Nanobody variants against a Flavonifractor phage integrase domain

Target, a phage integrase SAM-like domain-containing protein (possibly one domain of it) from an unclassified Flavonifractor: MTLKEYIVYWQEVYDKKQSRPTTYAAHGYLFKNHILPRLGEVLLEELTAEQVGDFLEERKHFGGHRPESPEYPGLGEHTMRHIHRLLQQCLDQAIRDGLIAENPARVFHYHR

Starting nanobody, the first working design: EVQLVESGGGLVQAGGSLRLSCVASGINISGKSFAWYRQPPGNERDWVATIFSGVLKYADSVKGRFTVSRDNAKNTLYLQMNSLEPEDTATYYCWDIGNNIWGQGTLVTVSS

This is the structural model for those sequences.
Amino acid sequence: MTLKEYIVYWQEVYDKKQSRPTTYAAHGYLFKNHILPRLGEVLLEELTAEQVGDFLEERKHFGGHRPESPEYPGLGEHTMRHIHRLLQQCLDQAIRDGLIAENPARVFHYHR
Amino acid sequence: EVQLVESGGGLVQAGGSLRLSCVASGINISGKSFAWYRQPPGNERDWVATIFSGVLKYADSVKGRFTVSRDNAKNTLYLQMNSLEPEDTATYYCWDIGNNIWGQGTLVTVSS
Repeated sequence: MTLKEYIVYWQEVYDKKQSRPTTYAAHGYLFKNHILPRLGEVLLEELTAEQVGDFLEERKHFGGHRPESPEYPGLGEHTMRHIHRLLQQCLDQAIRDGLIAENPARVFHYHR
Repeated sequence: EVQLVESGGGLVQAGGSLRLSCVASGINISGKSFAWYRQPPGNERDWVATIFSGVLKYADSVKGRFTVSRDNAKNTLYLQMNSLEPEDTATYYCWDIGNNIWGQGTLVTVSS
């Protein structure tokens, strides 16, 4: 199953019950606009810490879309932290569901 | 196009058993992930069980009584329901997680 398929499952089975409606909506936005376009087609069991790290670096440097402010091409630290935490939370549940052995979003990743 | 058709619902006495079927068309079910949900009269849909590629998950309320399986040759998912209780009365739906497609439902009524 792909990461996208697991995210659909996770939001339906866990996130809807655990989160306030506004928080659930905010999670949907972050998945749709940031996580799914880059990682959604990766097989869940094949997602690596390197892939997650590369995704986060790309979003940090190139993820912004502000036509009136071209000097801000990437996402801010607050948004980056929310994306990272959301991915960690979702993949922690994938461990509890028995689908993966370790969380690739929680492994220490060193970039140069 | 993907379609799911549930069947096998009906009236059963408490303590009885039923087997529900979900026949898929437009996809091969082998290796894919599906879930069963139920909607009690006048209530929201509740998660019942999930069949991942290699993992089965059950709601606490049905553990030990319900079993999910698949027959790839018939392209069909099953929900075996044993030791039925009046609170199991609901319309039961199968859900194709990957395509986000729901069946039309089959009604199960458990009388005391």

The site on the target comprised helical residues Glu5, Val8, Tyr9, Glu12, Val13, Lys17, Arg96 and Asp97, and loop residues Met1, Gly98 and Leu99. The nanobody covered it with CDR2, CDR3 and framework residues, including Tyr37 against target Glu12 and Trp47 against target Val13. Its numbering here is sequential along the chain. All structures and binding outcomes came from computation, and none was measured.

The complex between the target and the V55R/N100D variant was predicted to be much weaker than that of the working design. In the nanobody, CDR2 Val55 had packed against target Leu99, and CDR3 Asn100 against target Val8. Both mutations put charges beside hydrophobic residues, but no reliable binding arrangement emerged to show which mattered.

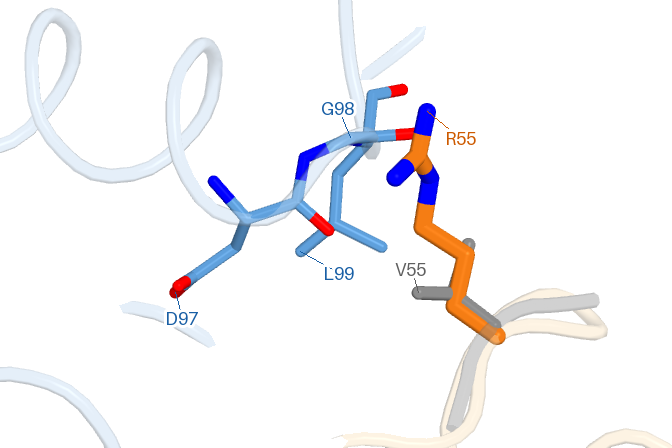
V55R laid onto the earlier pose near target Asp97, Gly98 and Leu99, with the old side chain gray, the new one orange and target residues blue. The close-ups each come from a single predicted structure, whose polar contacts are dashed; the description keeps to bonds found in a majority of the models.

N100D alone produced much weaker predicted binding, again without a dependable pose. Aspartate is nearly the shape of asparagine, so the likely cost was a negative charge against target Val8, on a helix already bearing Glu5 and Glu12. This mutation could have accounted for the previous result by itself.

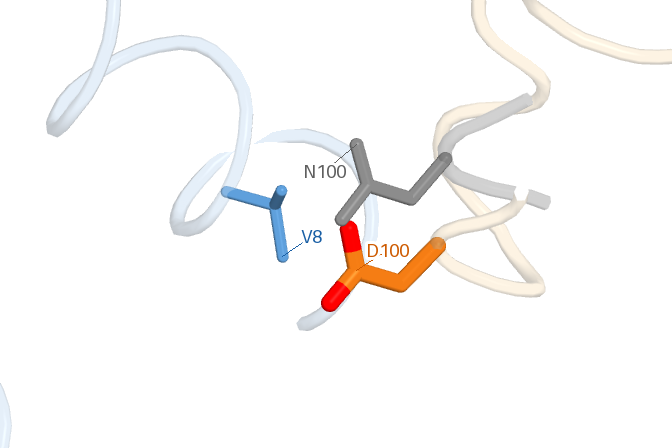
N100D beside target Val8.

Put simply, W95F made the nanobody stick much less tightly in the model. Its CDR3 Trp95 had spanned target Val8, Tyr9 and Glu12. The variant could not be placed with confidence, which suggested that a single aromatic ring covered too little of this helix face.

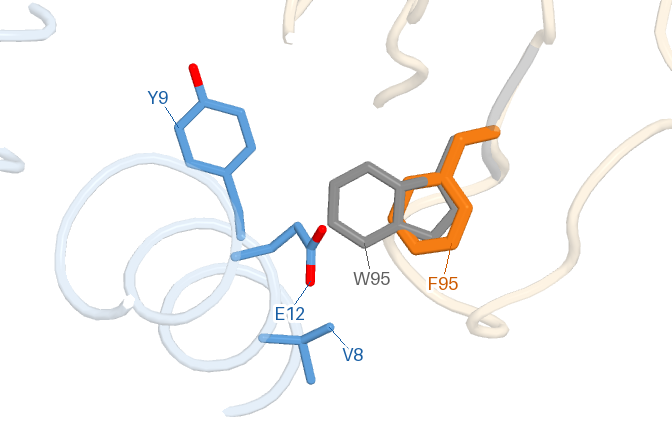
W95F laid onto the earlier pose near target Val8, Tyr9 and Glu12.

The V55R/K57L variant was predicted to form a much tighter complex, and it became the working design. In CDR2, Arg55 gave up the valine's packing on target Leu99 and only grazed target Asp97 and Gly98. Leu57 still packed against target Asp97 but lacked the lysine's salt bridge. Exposed salt bridges often contribute little, and arginine may have kept a useful positive charge nearby. Still, the contacts did not explain so large a gain, and neither mutation could be credited alone.

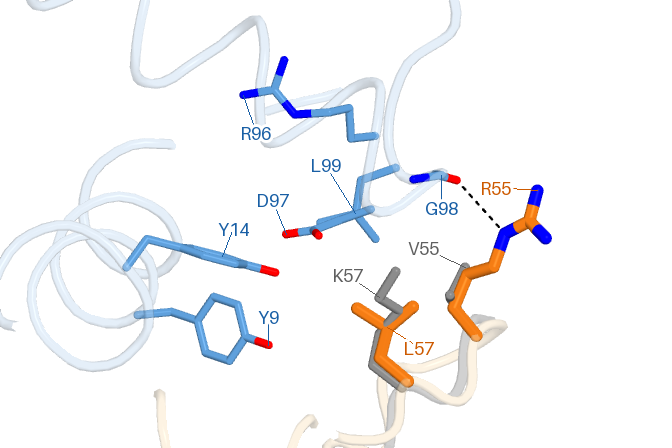
K57L and V55R near target Tyr9, Tyr14, Arg96, Asp97, Gly98 and Leu99.

L57K with G98S produced much weaker predicted binding and no trustworthy pose. Nanobody Leu57 had rested on target Asp97, while nanobody Gly98, in CDR3, had lightly touched target Glu5. Restoring lysine may have undone the earlier gain, or serine may have disturbed a loop shape that needed glycine.

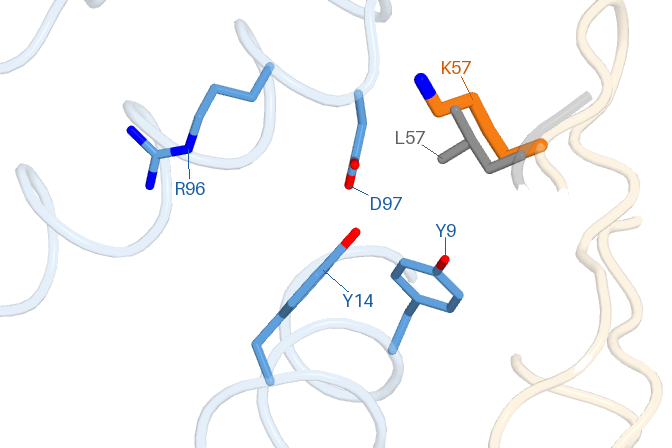
L57K near target Tyr9, Tyr14, Arg96 and Asp97.

In the model, I97L made the nanobody hold the target far less tightly. Its CDR3 Ile97 had packed on target Tyr9, and the variant found no convincing placement. Leucine is the same size and similarly hydrophobic, so the position of the side-chain branch probably mattered.

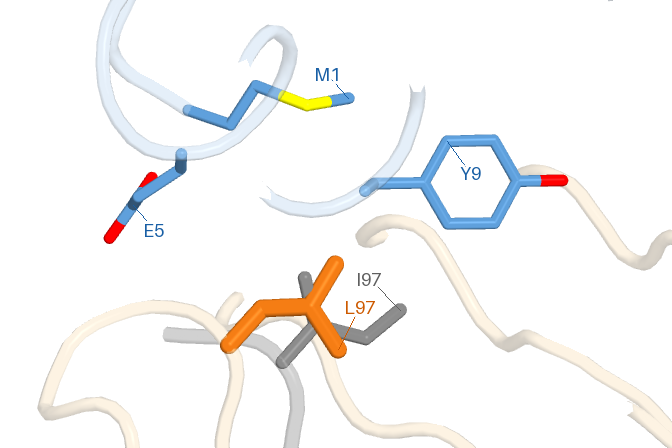
I97L near target Met1, Glu5 and Tyr9.

The complex with the T50S/L57M variant was predicted to be much weaker, and its geometry was uncertain. Nanobody Thr50, in CDR2, had both hydrogen-bonded to and packed against target Tyr9. Serine kept the hydroxyl but lacked the methyl group, while methionine put a more flexible chain where Leu57 had met target Asp97. Either could have loosened the fit.

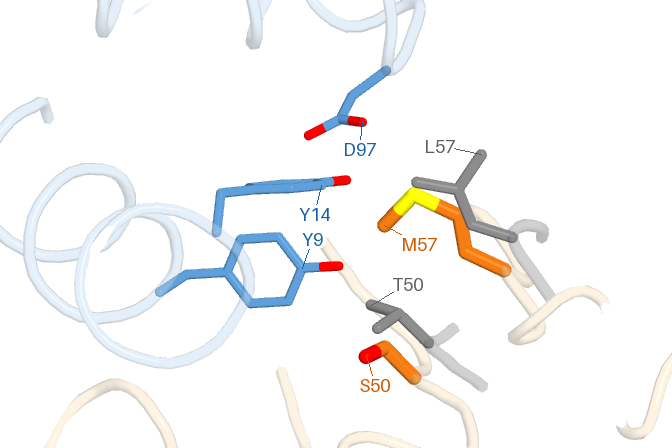
L57M and T50S near target Tyr9, Tyr14 and Asp97.

I97F with N100P gave much weaker computed binding, with no reliable pose. These CDR3 positions had packed on target Tyr9 and Val8, respectively. Phenylalanine added a bulky ring, and proline restricted the backbone and removed an amide hydrogen, so crowding and loop distortion were both plausible.

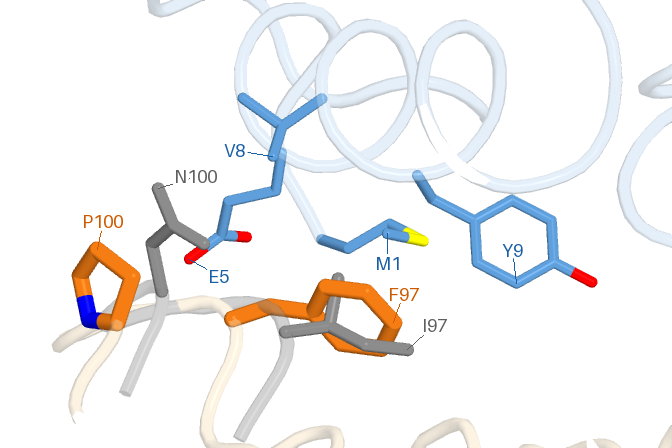
I97F and N100P near target Met1, Glu5, Val8 and Tyr9.

F52G left the nanobody sticking much less tightly in the prediction. Its CDR2 Phe52 had lain against target Met1, Tyr9 and Leu99, a largely hydrophobic cluster. Glycine had no side chain to fill that space, which probably explained why no credible pose was found.

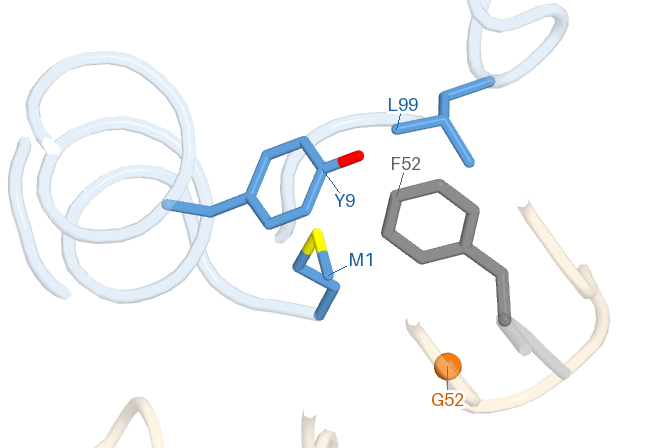
F52G near target Met1, Tyr9 and Leu99.

The T50D/I97G variant was expected to form a much weaker complex and could not be positioned reliably. Both original nanobody side chains had packed on target Tyr9, with Thr50 also hydrogen-bonding to it. The pair introduced a charge on one side of the ring and removed a hydrophobic support on another, though their effects could not be separated.

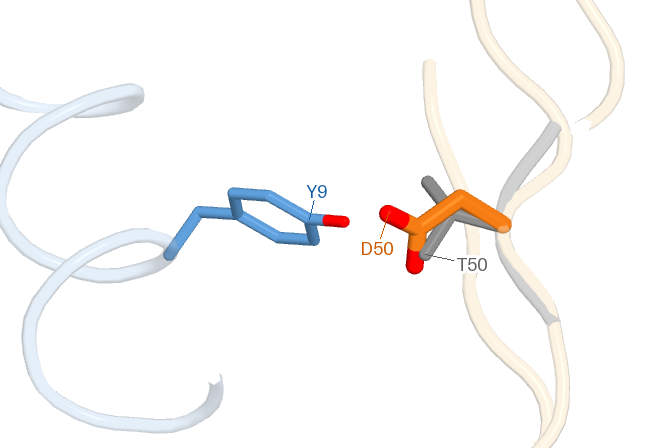
T50D laid onto the earlier pose beside target Tyr9.

T50M with G98N produced much weaker predicted binding, and the nanobody shifted on the target. Its Met50 packed on target Val8, Tyr9 and Glu12 but lacked the threonine's hydrogen bond, while its Asn98 brushed target Lys4 instead of Glu5. Nanobody Ser33 gained a hydrogen bond to target Glu5. Nanobody Tyr37 traded its hydrogen bond with the target Glu12 backbone for one with that side chain, and left target Val13. Nanobody Phe52 lost target Leu99, and nanobody Asp46 came close to the like-charged target Glu12. The new contacts apparently did not make up for the displaced fit.

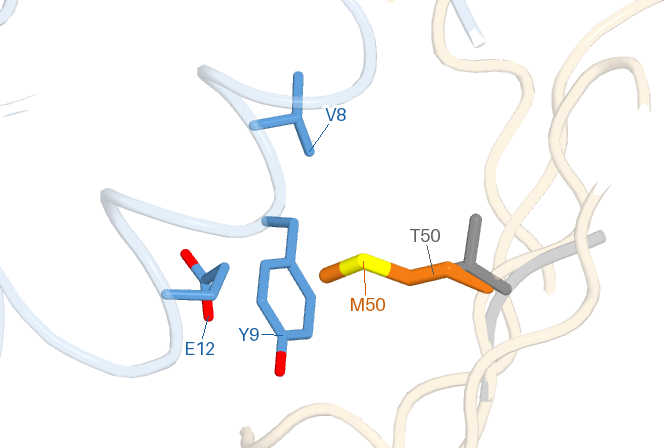
T50M near target Val8, Tyr9 and Glu12, with the old binder laid onto the new pose.

R55Y with I97Y made the nanobody stick far less tightly in the model, leaving its placement unresolved. The pair removed the positive charge near target Asp97 and replaced the isoleucine on target Tyr9 with a large ring. The result was consistent with a need for isoleucine's shape, but did not isolate it.

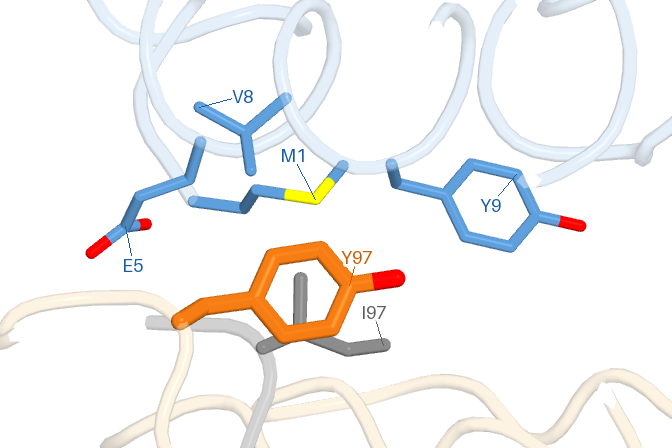
I97Y near target Met1, Glu5, Val8 and Tyr9.

The complex with the R55H/I97L variant was predicted to be much weaker, without a dependable pose. Histidine is shorter than the arginine that had skimmed target Asp97 and Gly98, and is mostly uncharged. However, I97L had already caused a large loss alone, so little could be inferred about nanobody position 55.

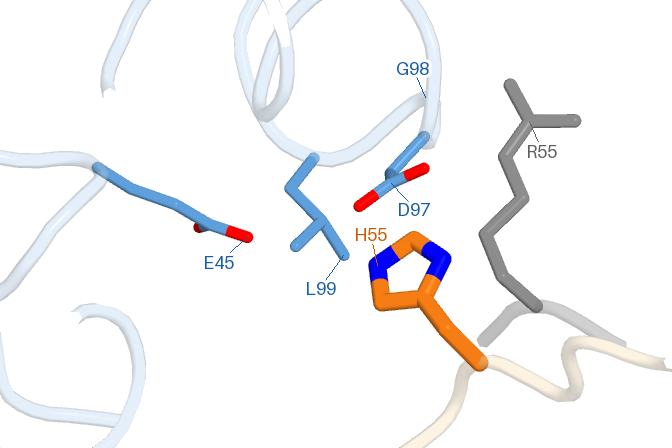
R55H near target Glu45, Asp97, Gly98 and Leu99.

R55Q with W95H gave much weaker predicted binding and no convincing arrangement. Glutamine removed the charge near target Asp97, while histidine offered a smaller, more polar ring to target Val8, Tyr9 and Glu12. Given the W95F result, losing tryptophan may have been enough.

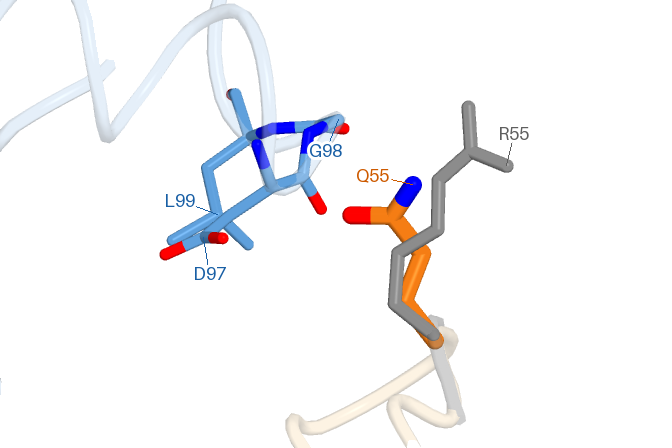
R55Q laid onto the earlier pose near target Asp97, Gly98 and Leu99.

Put simply, W95L made the nanobody hold on much less tightly in the prediction. No reliable pose replaced the one in which its Trp95 had covered target Val8, Tyr9 and Glu12. Like phenylalanine, leucine was hydrophobic but smaller, again pointing to a need for the broad indole ring.

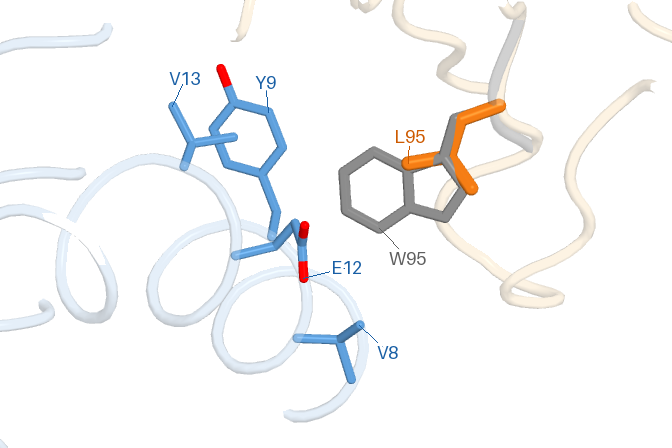
W95L laid onto the earlier pose near target Val8, Tyr9, Glu12 and Val13.

The S33N variant was predicted to form a tighter complex, and it became the working design, retaining Arg55 and Leu57. Nanobody Ser33, in CDR1, had made only glancing contact with target Met1. Asn33 packed against that methionine and hydrogen-bonded to target Glu5, and nanobody Ile97 gained packing on Glu5 too. The longer amide side chain probably helped by reaching both residues and offering the carboxylate a donor.

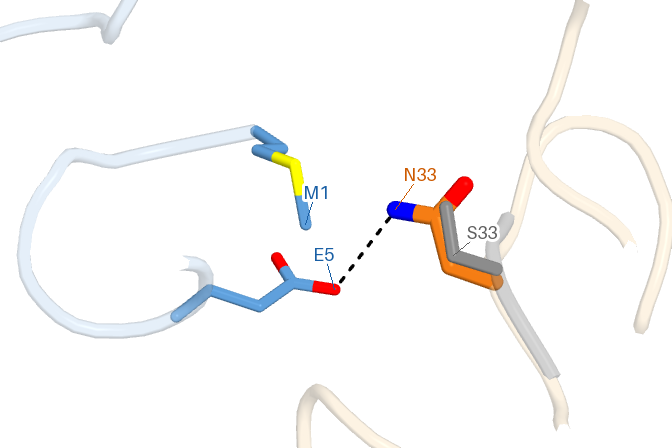
S33N near target Met1 and Glu5.

L57N produced much weaker predicted binding, with no trustworthy pose. Nanobody Leu57 had packed against target Asp97. Although asparagine could in principle hydrogen-bond to an aspartate, the result suggested that nonpolar bulk was more useful here.

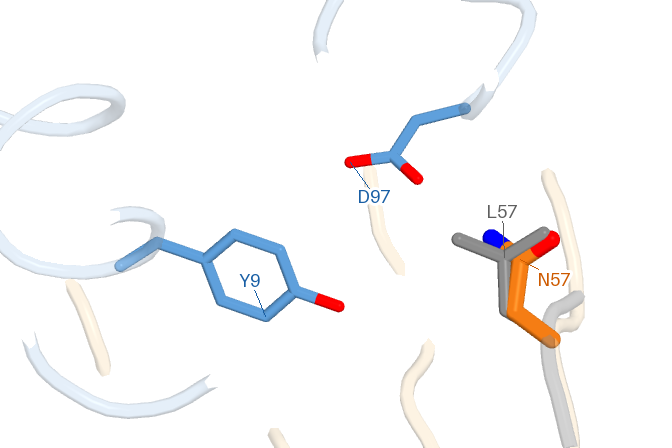
L57N laid onto the earlier pose near target Tyr9 and Asp97.

L57V made the nanobody stick less tightly in the model, a smaller loss than with asparagine. Its Val57 still packed on target Asp97, so the contact partner did not explain the difference. Valine kept the hydrophobic character but, being shorter, probably filled the space less well.

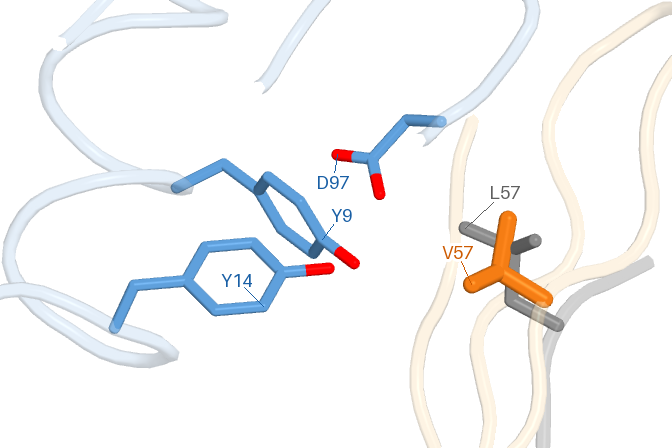
L57V near target Tyr9, Tyr14 and Asp97.

The complex with the F52L variant was predicted to be much weaker than that of the working design. Nanobody Leu52 kept the contacts with target Met1, Tyr9 and Leu99 and added target Tyr6, so the contacts alone did not account for the loss. Taken with F52G, this suggested that the cluster suited a large, flat aromatic ring.

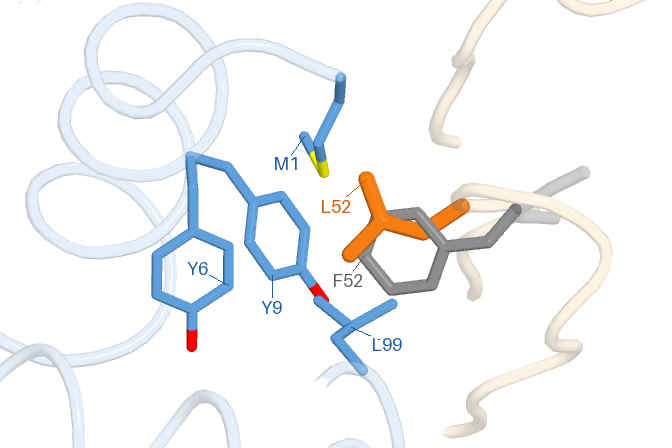
F52L near target Met1, Tyr6, Tyr9 and Leu99.

The best design overall carried S33N, V55R and K57L. It was predicted to bind much more tightly than the starting nanobody, with moderate confidence in the modelled interface.

Final sequence: EVQLVESGGGLVQAGGSLRLSCVASGINISGKNFAWYRQPPGNERDWVATIFSGRLLYADSVKGRFTVSRDNAKNTLYLQMNSLEPEDTATYYCWDIGNNIWGQGTLVTVSS

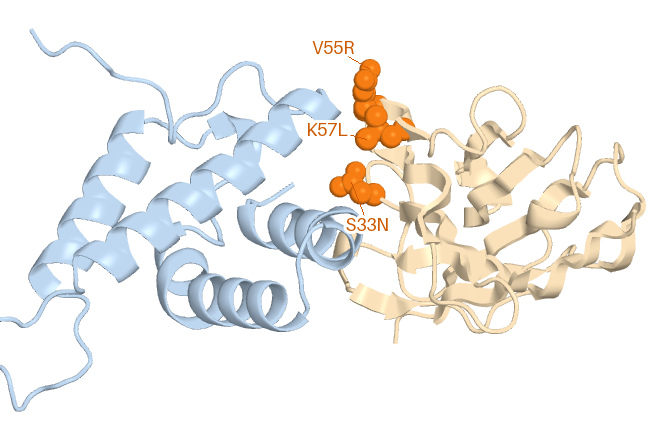
The whole final complex, with the target pale blue, the binder pale orange and the side chains that differ from the start as orange spheres.

Overall, the predictions favored a close fit around target Tyr9, supplied by nanobody Phe52, Trp95 and Ile97, with Thr50 adding a hydrogen bond. They preferred an aromatic ring at 52, the full indole at 95 and a beta-branched hydrophobic side chain at 97. Thr50 and nanobody Gly98, whose backbone hydrogen-bonded to target Glu5 in the final model, were changed only alongside other mutations, so their importance was less certain.

Around that core, the predictions favored an amide at nanobody position 33 for target Met1 and Glu5, neutral Asn100 beside target Val8, and leucine at 57 against target Asp97. Arg55 hydrogen-bonded to the target Asp97 backbone in the final model, though its own contribution was never isolated. The framework added Tyr37, Trp47 and Trp102 along target Glu12 and Val13, plus a salt bridge from Asp46 to target Lys17, none of which was tested by mutation. The changes to avoid, by these predictions, were shrinking the aromatics at 52 and 95, reshaping Ile97, putting a negative charge at 100, and making position 57 shorter or polar.